# An antibody Fv against the Pseudomonas aeruginosa type 3 secretion system pilotin

The binder covers a face of the pilotin built from beta strands and studded with arginines, with a tryptophan to one side and alanine-rich loops nearby. No experiments stand behind these structures or binding outcomes; all are computed predictions.

Target: QPAPMSPKVTVGGSVGGVSLQARQAQLRLRLYAVVQGRMQTIAERRYRVSGLPLRYAFDLEVDRLEGEALYLRTELSWVGVAAVQASAWQQVAAGVDERVRLVRRDCFPNCTAARPEERSGND

Starting Fv: VH: QVELVQSGAEVKKPGESLKISCKGSGYTFTVYSIGWVRQAPGKGLEWMGEIDLEPLISEYSPSFQGQVTISADKSISTAYLQWSSLKASDTAMYYCARIFPWTSSFDYWGQGTLVTVSS VL: DIALTQPASVSGSPGQSITISCTGTSSDVLKYDDVSWYQQHPGKAPKLMIYEVNKRPSGVSNRFSGSKSGNTASLTISGLQAEDEADYYCSSYVRDYVITVFGGGTKLTVL

Predicted starting complex, target first:
Amino acid sequence: QPAPMSPKVTVGGSVGGVSLQARQAQLRLRLYAVVQGRMQTIAERRYRVSGLPLRYAFDLEVDRLEGEALYLRTELSWVGVAAVQASAWQQVAAGVDERVRLVRRDCFPNCTAARPEERSGND
Amino acid sequence: QVELVQSGAEVKKPGESLKISCKGSGYTFTVYSIGWVRQAPGKGLEWMGEIDLEPLISEYSPSFQGQVTISADKSISTAYLQWSSLKASDTAMYYCARIFPWTSSFDYWGQGTLVTVSS
Amino acid sequence: DIALTQPASVSGSPGQSITISCTGTSSDVLKYDDVSWYQQHPGKAPKLMIYEVNKRPSGVSNRFSGSKSGNTASLTISGLQAEDEADYYCSSYVRDYVITVFGGGTKLTVL
Repeated sequence: QPAPMSPKVTVGGSVGGVSLQARQAQLRLRLYAVVQGRMQTIAERRYRVSGLPLRYAFDLEVDRLEGEALYLRTELSWVGVAAVQASAWQQVAAGVDERVRLVRRDCFPNCTAARPEERSGND
Repeated sequence: QVELVQSGAEVKKPGESLKISCKGSGYTFTVYSIGWVRQAPGKGLEWMGEIDLEPLISEYSPSFQGQVTISADKSISTAYLQWSSLKASDTAMYYCARIFPWTSSFDYWGQGTLVTVSS
Repeated sequence: DIALTQPASVSGSPGQSITISCTGTSSDVLKYDDVSWYQQHPGKAPKLMIYEVNKRPSGVSNRFSGSKSGNTASLTISGLQAEDEADYYCSSYVRDYVITVFGGGTKLTVL
């Protein structure tokens, strides 16, 4: 059987490590590779969630993954709130079930940043 | 009172280096990314790239990859755009803007830095 | 090619409504709702008018509205006023390619 020119593999696993406290949240996962000596984002996935753990996957061409280490950045924010509440940064590998354990920021669960549609002040 | 203040206008010759700055205030600097947008005289807006502050990671438009360096110093809430060798075609207005991370919206903009490169 | 196409100019009379289109060169460009609109008066920095297709930041008049259908986003300005005369840019975060693109811009003239 001829090999595909760019076969695909999966970088995936689960995200957990914090309680969502019955709130709606958004997860953003960015996959990075070093390409020609520079860290580059090579893929992004987003999920709207009401509970953890979440199963995630990147299905990518193998040639985009070879040669250099891969890194995964995971960020959690509440729906409607830009501020990151918890995050993780870790080296990952294709074909491995990569568990992500989110680390809460000190302001968790009340980290704040206004969305552009929010009004400033009380009046 | 979110504010982005950019360094002043520059007049340079081809081949010279340049580093311009963008200082953010009135918000938690590391929550938002900072993007750089070029506007050549009489032309439209072009996204050059952006920098995330935690972790500190730069991303570039394919059109600008290898031609500029985007960096930041978190301790002074400042992002930078840097050329190692300017060309006359780099003459433009350069804006920094704060990026709302989930929508890629540029919600606050610096005043712009005019860079003029002429022999 | 990953680009957004806008008409070079549009015009309208005070009190009228106008719509500015923003079309992706492929289905990938406007696939998600990471679409924004910016107003730029001469000599000034751009100002965010619409984000996430149809949401308005605080302080932006409800005369400005946005929509998206298929591979085209639209900015509609109702009740045109003289101060609406400016350049307007759409933008999209193209999630599948992890890049941001701006449209070429549209000059709005209020006659």

Numbering is sequential along each chain. Binder residues are marked heavy or light, and unmarked residues belong to the target. Each round mutates the parent sequence, the best design so far, which changes only when a variant beats it.

## The arginine face and neighboring loops

Round 1 changes heavy glutamate 54 to glutamine and light aspartate 34 to methionine. The glutamate's backbone hydrogen-bonds to Arg73, and the aspartate forms a salt bridge with Arg46. As I read the prediction, the pair is a loss for binding. The backbone bond survives, but the methionine only grazes Arg46 and the pose shifts. Removing acids opposite a basic surface may be the cost.

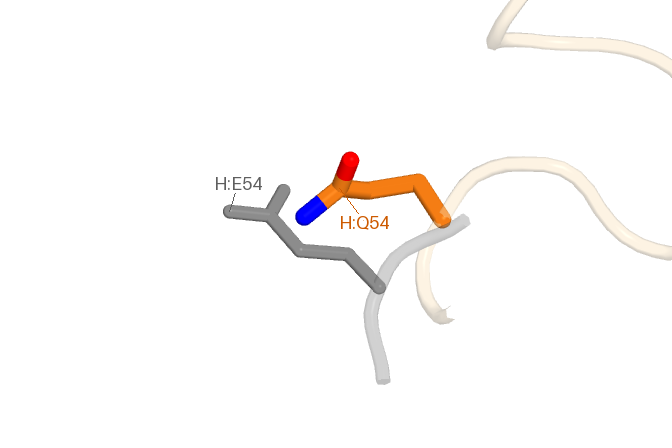
Heavy glutamate 54 to glutamine, with the old side chain gray and the new orange; target residues, blue in other close-ups, are too distant to appear. Dashes in these pictures mark polar contacts in a single prediction; some don't hold up in repeat predictions, and the text doesn't count them.

Round 2 changes heavy valine 31 to tryptophan and light tyrosine 51 to arginine. The valine rests on Ala83, the tyrosine on Pro116 and Glu117. The resulting binder is predicted to grip about as firmly as the parent sequence. The tryptophan reaches Arg105, Cys107, Thr112 and Ala113, while the arginine pairs with Glu118 but sits near Arg115. That repulsion, and a lost salt bridge to Arg46, may offset the gains.

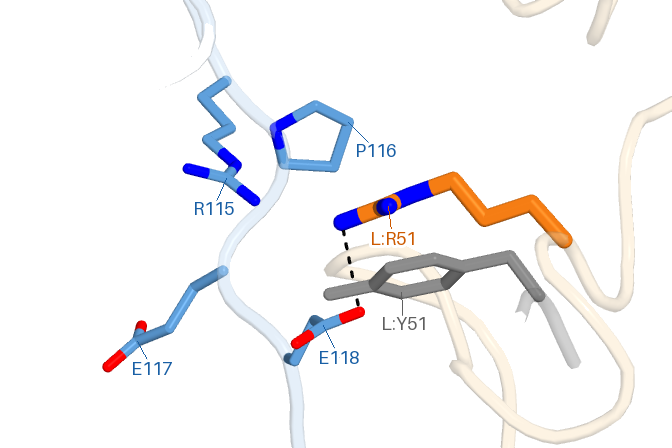
Light tyrosine 51 to arginine, with target Arg115 through Glu118.

Round 3 changes heavy phenylalanine 100 to asparagine and heavy proline 101 to tryptophan. The phenylalanine lies against Ala82 and Ala114 through Pro116; the proline's backbone bonds to Arg28. Predicted affinity is roughly maintained. In a shifted pose, the asparagine makes little contact, and the new tryptophan takes over Arg28 and Ser77 from heavy Trp102, suggesting an even trade.

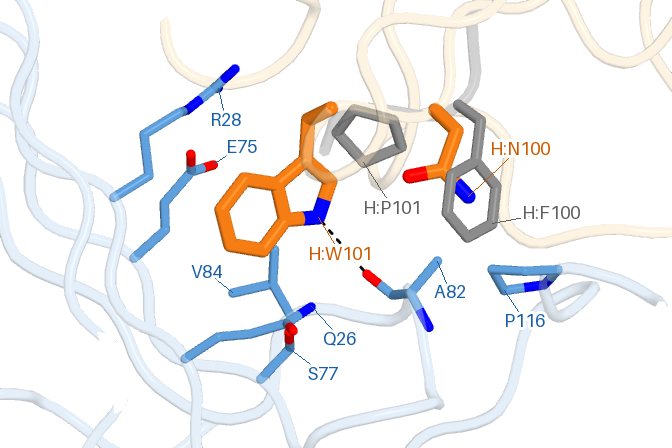
Heavy phenylalanine 100 to asparagine and heavy proline 101 to tryptophan, with target Arg28, Glu75, Ser77 and Ala82.

Round 4 changes heavy phenylalanine 100 to serine, light tyrosine 93 to threonine and light tyrosine 97 to arginine. The phenylalanine spans the Ala82 and Pro116 loops, light Tyr93 hydrogen-bonds to Arg30 and Glu44, and light Tyr97 has no regular partner. With these mutations present, the hold is expected to loosen greatly. No reliable pose emerges, though threonine is plausibly too short to replace the tyrosine's bonds.

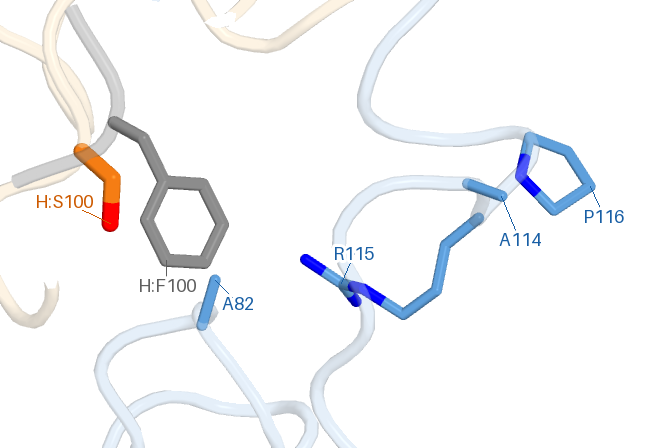
Heavy phenylalanine 100 to serine, with target Ala82 and Ala114 through Pro116.

## The light chain's side of the interface

Round 5 changes light tyrosine 51 to histidine, light arginine 56 to lysine and light proline 57 to methionine. The tyrosine meets Pro116 and Glu117, the arginine skims Glu117, and the proline leans on Pro116. Against the parent sequence, computed binding is about a tie. The lysine's backbone bonds to Glu118 and Arg119, but heavy Asp52 loses its salt bridge to Arg73, perhaps canceling any benefit.

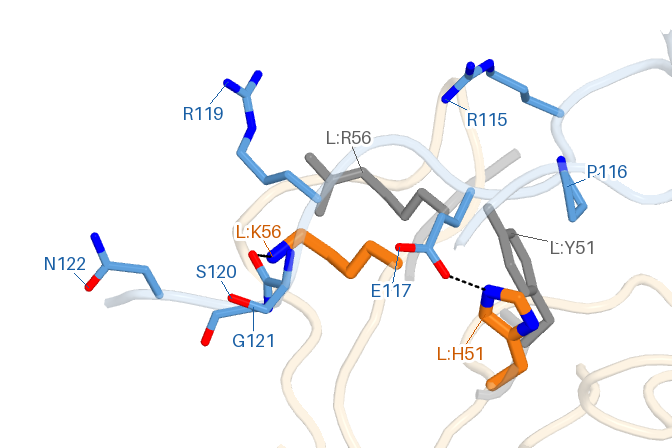
Light tyrosine 51 to histidine and light arginine 56 to lysine, with target Pro116, Glu117, Arg119 and Ser120.

Round 6 changes heavy tyrosine 32 to phenylalanine, light tyrosine 93 to serine and light arginine 95 to glutamate. The first touches Ala113, the second bridges Arg30 and Glu44, and the third lies against Arg46 despite their shared charge. Predicted binding goes down sharply, leaving no trustworthy pose. Glutamate near Arg46 looks attractive on paper, but shortening light Tyr93 again may outweigh it.

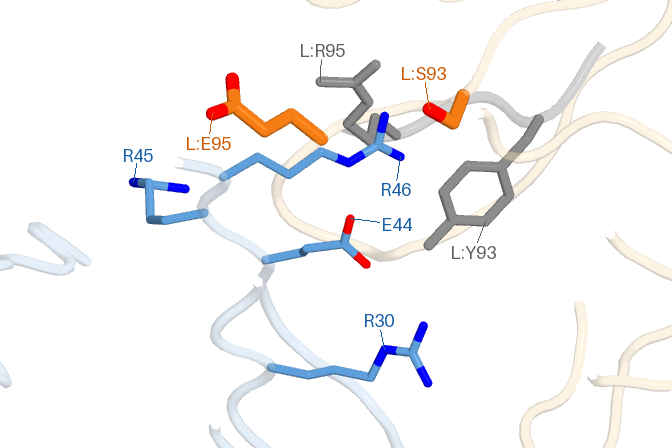
Light arginine 95 to glutamate and light tyrosine 93 to serine, with target Arg30, Glu44 and Arg46.

Round 7 changes heavy proline 101 to aspartate and light aspartate 34 to tyrosine. These residues bond to Arg28 and Arg46, respectively. I read this as a large predicted loss for binding. The binder cannot be placed with confidence, so contacts give no explanation. One possibility is that an acid at heavy position 101 repels Glu75.

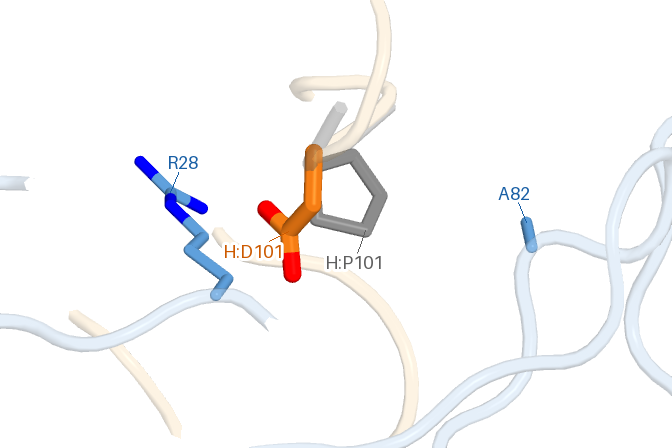
Heavy proline 101 to aspartate, with target Arg28 and Ala82.

## The heavy chain's loops over the strands

Round 8 changes heavy valine 31 to methionine and heavy tryptophan 102 to tyrosine. The valine touches Ala83, while the tryptophan nestles among Gln26, Leu27, Arg28, Ser77 and Ala82. This yields a binder modelled to grip less firmly. Methionine keeps Ala83, but tyrosine gives up Gln26 and Leu27 while adding a hydrogen bond to Ser77. The smaller ring probably fills this site less well.

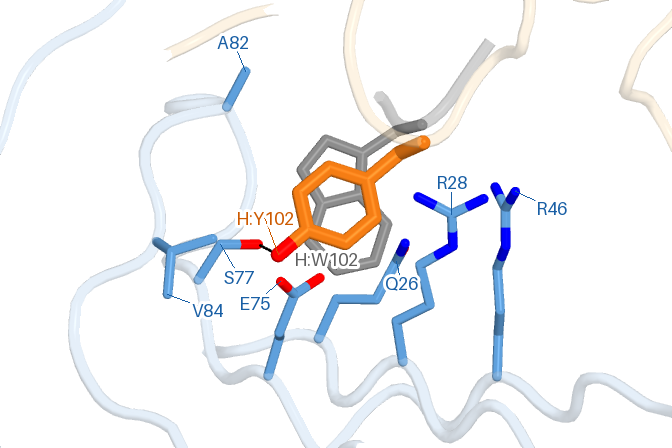
Heavy tryptophan 102 to tyrosine, with target Gln26, Arg28, Ser77 and Ala82.

Round 9 changes heavy proline 55 to phenylalanine and light tyrosine 97 to asparagine. The proline sits against Arg73 and Trp89; the tyrosine has no lasting contact. Predicted affinity increases, and both mutations enter the parent sequence. Phenylalanine covers Ser87, Ala88 and Trp89, while asparagine stays clear of the target. Aromatic packing is the likelier cause, although neither mutation is tested alone. The gain comes despite lost salt bridges to Arg30 and Arg46.

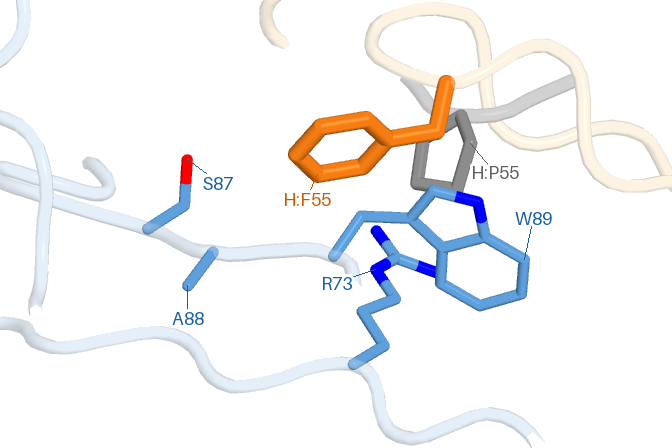
Heavy proline 55 to phenylalanine, with target Arg73, Ser87, Ala88 and Trp89.

Round 10 changes heavy phenylalanine 100 to glutamine, heavy tryptophan 102 to aspartate and light serine 58 to tyrosine. The phenylalanine contacts Ala82 and Ala113 through Pro116, the tryptophan fills its site beside Arg28, and the serine bonds to Pro116 and Arg119. With all three mutations, the hold is expected to stay about level. Much of that packing disappears, but the pose shifts: aspartate bonds to Gln26, and heavy Tyr27 and heavy Thr28 bond to Arg115 and Ala113. These new bonds may compensate.

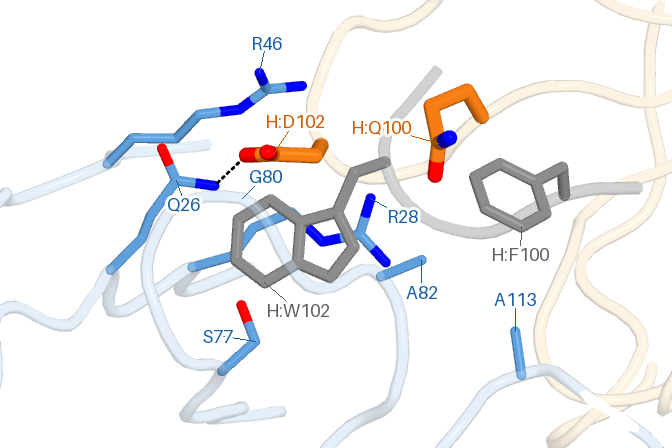
Heavy tryptophan 102 to aspartate and heavy phenylalanine 100 to glutamine, with target Gln26, Arg28, Arg46 and Ala82.

Round 11 changes heavy proline 101 to lysine, light aspartate 33 to asparagine and light lysine 55 to glutamine. The proline now only brushes Ala82, the aspartate has no stable partner, and light Lys55 sits near Arg115. In predicted binding, the advantage goes to the variant, which becomes the parent sequence. The pose shifts, and heavy Lys101 forms a salt bridge with Glu75, despite nearby Arg28 and Arg73. That pairing may help, as may removing the repulsion with Arg115.

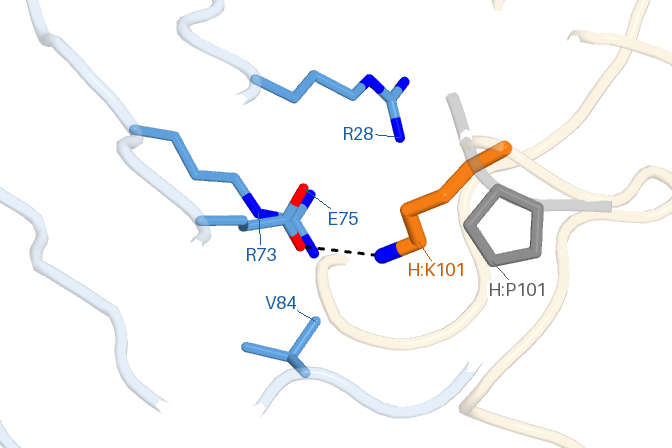
Heavy proline 101 to lysine, with the old binder overlaid on the new pose beside target Arg28, Arg73 and Glu75.

Round 12 changes heavy valine 31 to alanine and heavy phenylalanine 100 to asparagine. Here the valine contacts Ala82, Ala83 and Ala113, and the phenylalanine Val81 and Ala82. Computed binding goes up, and both mutations are carried forward. Each new side chain scarcely reaches the target, so the contacts do not explain the gain. Less bulk beside Ala82 may let the neighboring residues settle.

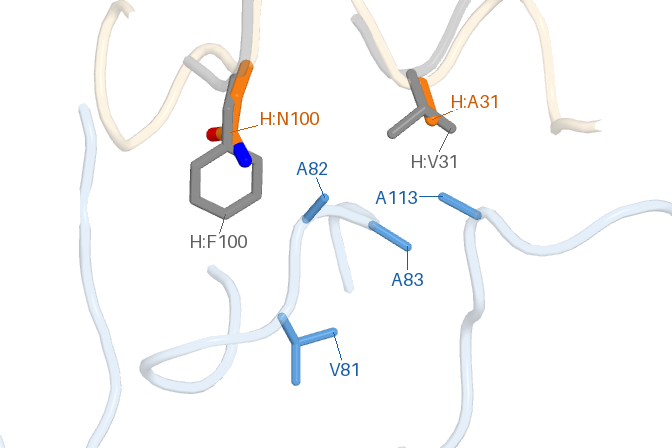
Heavy valine 31 to alanine and heavy phenylalanine 100 to asparagine, with target Val81 through Ala83 and Ala113.

## Around target Trp89 and Arg46

Round 13 changes heavy glycine 26 to glutamine, heavy phenylalanine 55 to glutamate and heavy threonine 103 to proline. The phenylalanine presses on Arg73 and Trp89; the glycine grazes Arg115 and the threonine Arg46. To my eye, the prediction is a severe loss for binding, with no dependable pose. Glutamate may sacrifice aromatic packing, and proline could distort its loop.

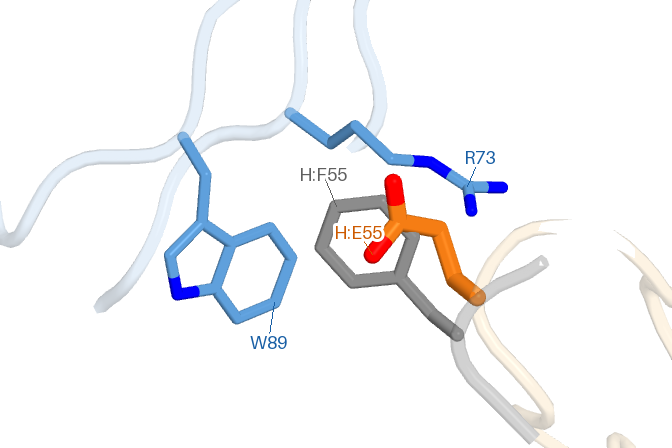
Heavy phenylalanine 55 to glutamate, with target Arg73 and Trp89.

Round 14 changes heavy tyrosine 27 to glutamine, heavy serine 104 to glutamine and light arginine 95 to phenylalanine. The tyrosine skims Ala113 through Pro116, the serine hydrogen-bonds to Arg46, and the arginine lies alongside Arg46. This binder is predicted to grip far less firmly. Its placement is uncertain, but crowding around Arg46 is a reasonable guess.

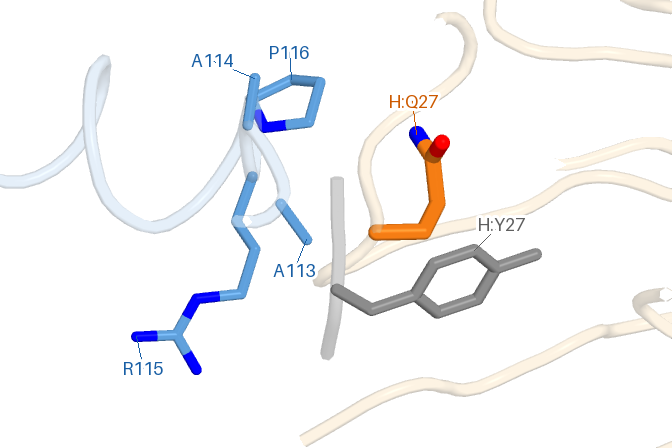
Heavy tyrosine 27 to glutamine, with target Ala113 through Pro116.

Round 15 changes heavy glutamate 50 to tyrosine and heavy phenylalanine 55 to glutamine. The glutamate just reaches Arg30, and the phenylalanine meets Arg73 and Trp89. Predicted affinity decreases steeply, and no pose is convincing. Losing the ring beside Trp89 is again a suspect, as is replacing an acid near Arg30 with a bulky residue.

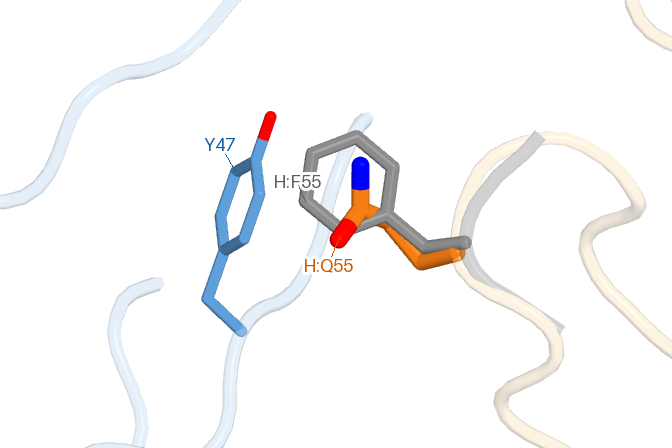
Heavy phenylalanine 55 to glutamine, with the old binder overlaid on the new pose beside target Tyr47.

Round 16 changes heavy lysine 101 to glutamine, light arginine 95 to tryptophan and light valine 98 to serine. The lysine pairs with Glu75, the arginine flanks Arg46, and the valine touches Thr41. Given these mutations, the modelled hold loosens greatly. The pose is unresolved, but neutral glutamine cannot form the salt bridge, which may contribute.

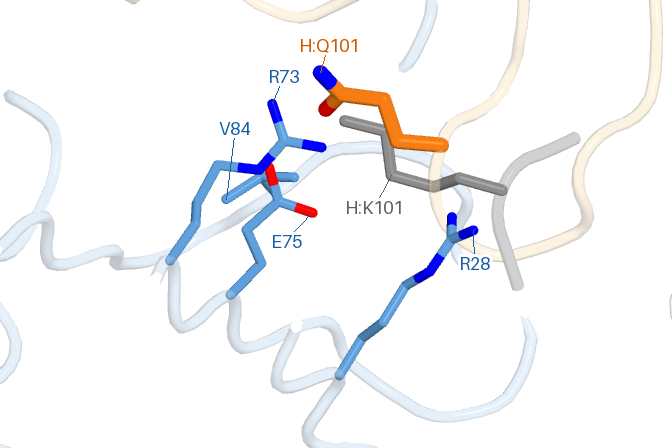
Heavy lysine 101 to glutamine, with target Arg28, Arg73, Glu75 and Val84.

Round 17 changes heavy glutamate 54 to aspartate, heavy tryptophan 102 to valine and light arginine 95 to glutamine. The glutamate pairs with Arg73 and Arg105, the tryptophan spans Gln26 through Arg28 and Glu75 through Ser77, and the arginine rests on Arg46. In predicted binding, the parent sequence has a wide advantage. Glutamine still meets Arg46, but aspartate loses Arg73 and valine keeps only Gln26. The vacated tryptophan site probably accounts for much of the loss.

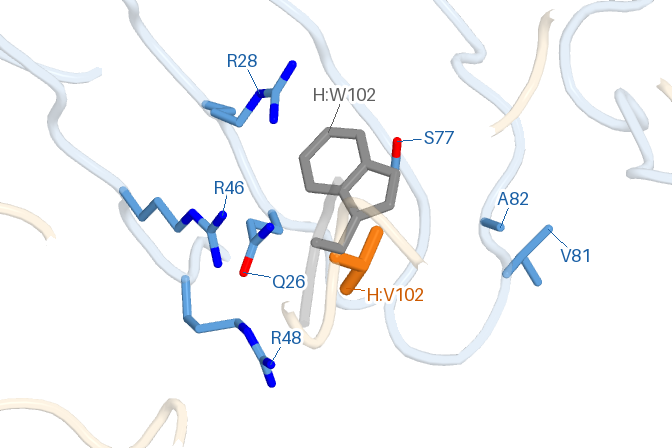
Heavy tryptophan 102 to valine, with target Gln26, Arg28, Ser77 and Ala82.

## The whole interface

The best design comes from round 12 and includes the mutations of rounds 9 and 11. It is predicted to bind far better than the starting Fv.

Final Fv: VH: QVELVQSGAEVKKPGESLKISCKGSGYTFTAYSIGWVRQAPGKGLEWMGEIDLEFLISEYSPSFQGQVTISADKSISTAYLQWSSLKASDTAMYYCARINKWTSSFDYWGQGTLVTVSS VL: DIALTQPASVSGSPGQSITISCTGTSSDVLKYNDVSWYQQHPGKAPKLMIYEVNQRPSGVSNRFSGSKSGNTASLTISGLQAEDEADYYCSSYVRDNVITVFGGGTKLTVL

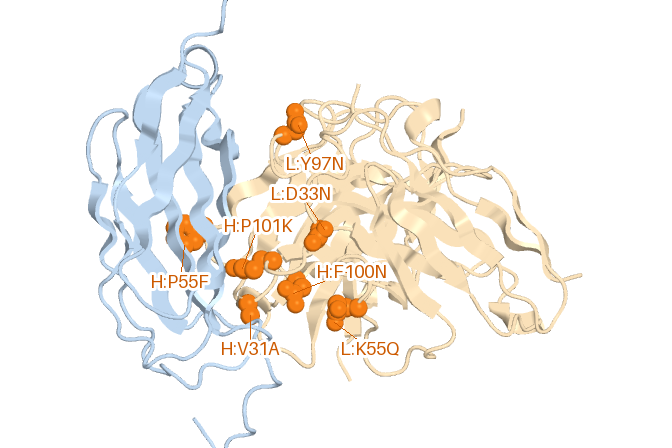
The final complex, with the target pale blue, the binder pale orange and mutated side chains as orange spheres.

Every round combines mutations, so preferences at single positions remain inferences. The predictions favor an aromatic ring at heavy position 55 against Trp89, lysine at heavy 101 to reach Glu75, and tyrosine at light 93 to bridge Arg30 and Glu44. They also favor tryptophan at heavy 102 across the strands; the only replacement that breaks even comes with a shifted pose.

Around this core, acids at heavy 52, heavy 54 and light 34 meet the target's arginines, although individual salt bridges can be traded. Smaller residues suit heavy 31 and heavy 100 in the final setting, and extra contacts beyond Pro116 bring no clear benefit.

The predictions argue against polar residues at heavy 55, short ones at light 93, and aspartate or glutamine at heavy 101. They also favor leaving light Arg95 beside Arg46: every variant replacing it fares far worse, so an apparent charge clash is not reason enough to remove a residue.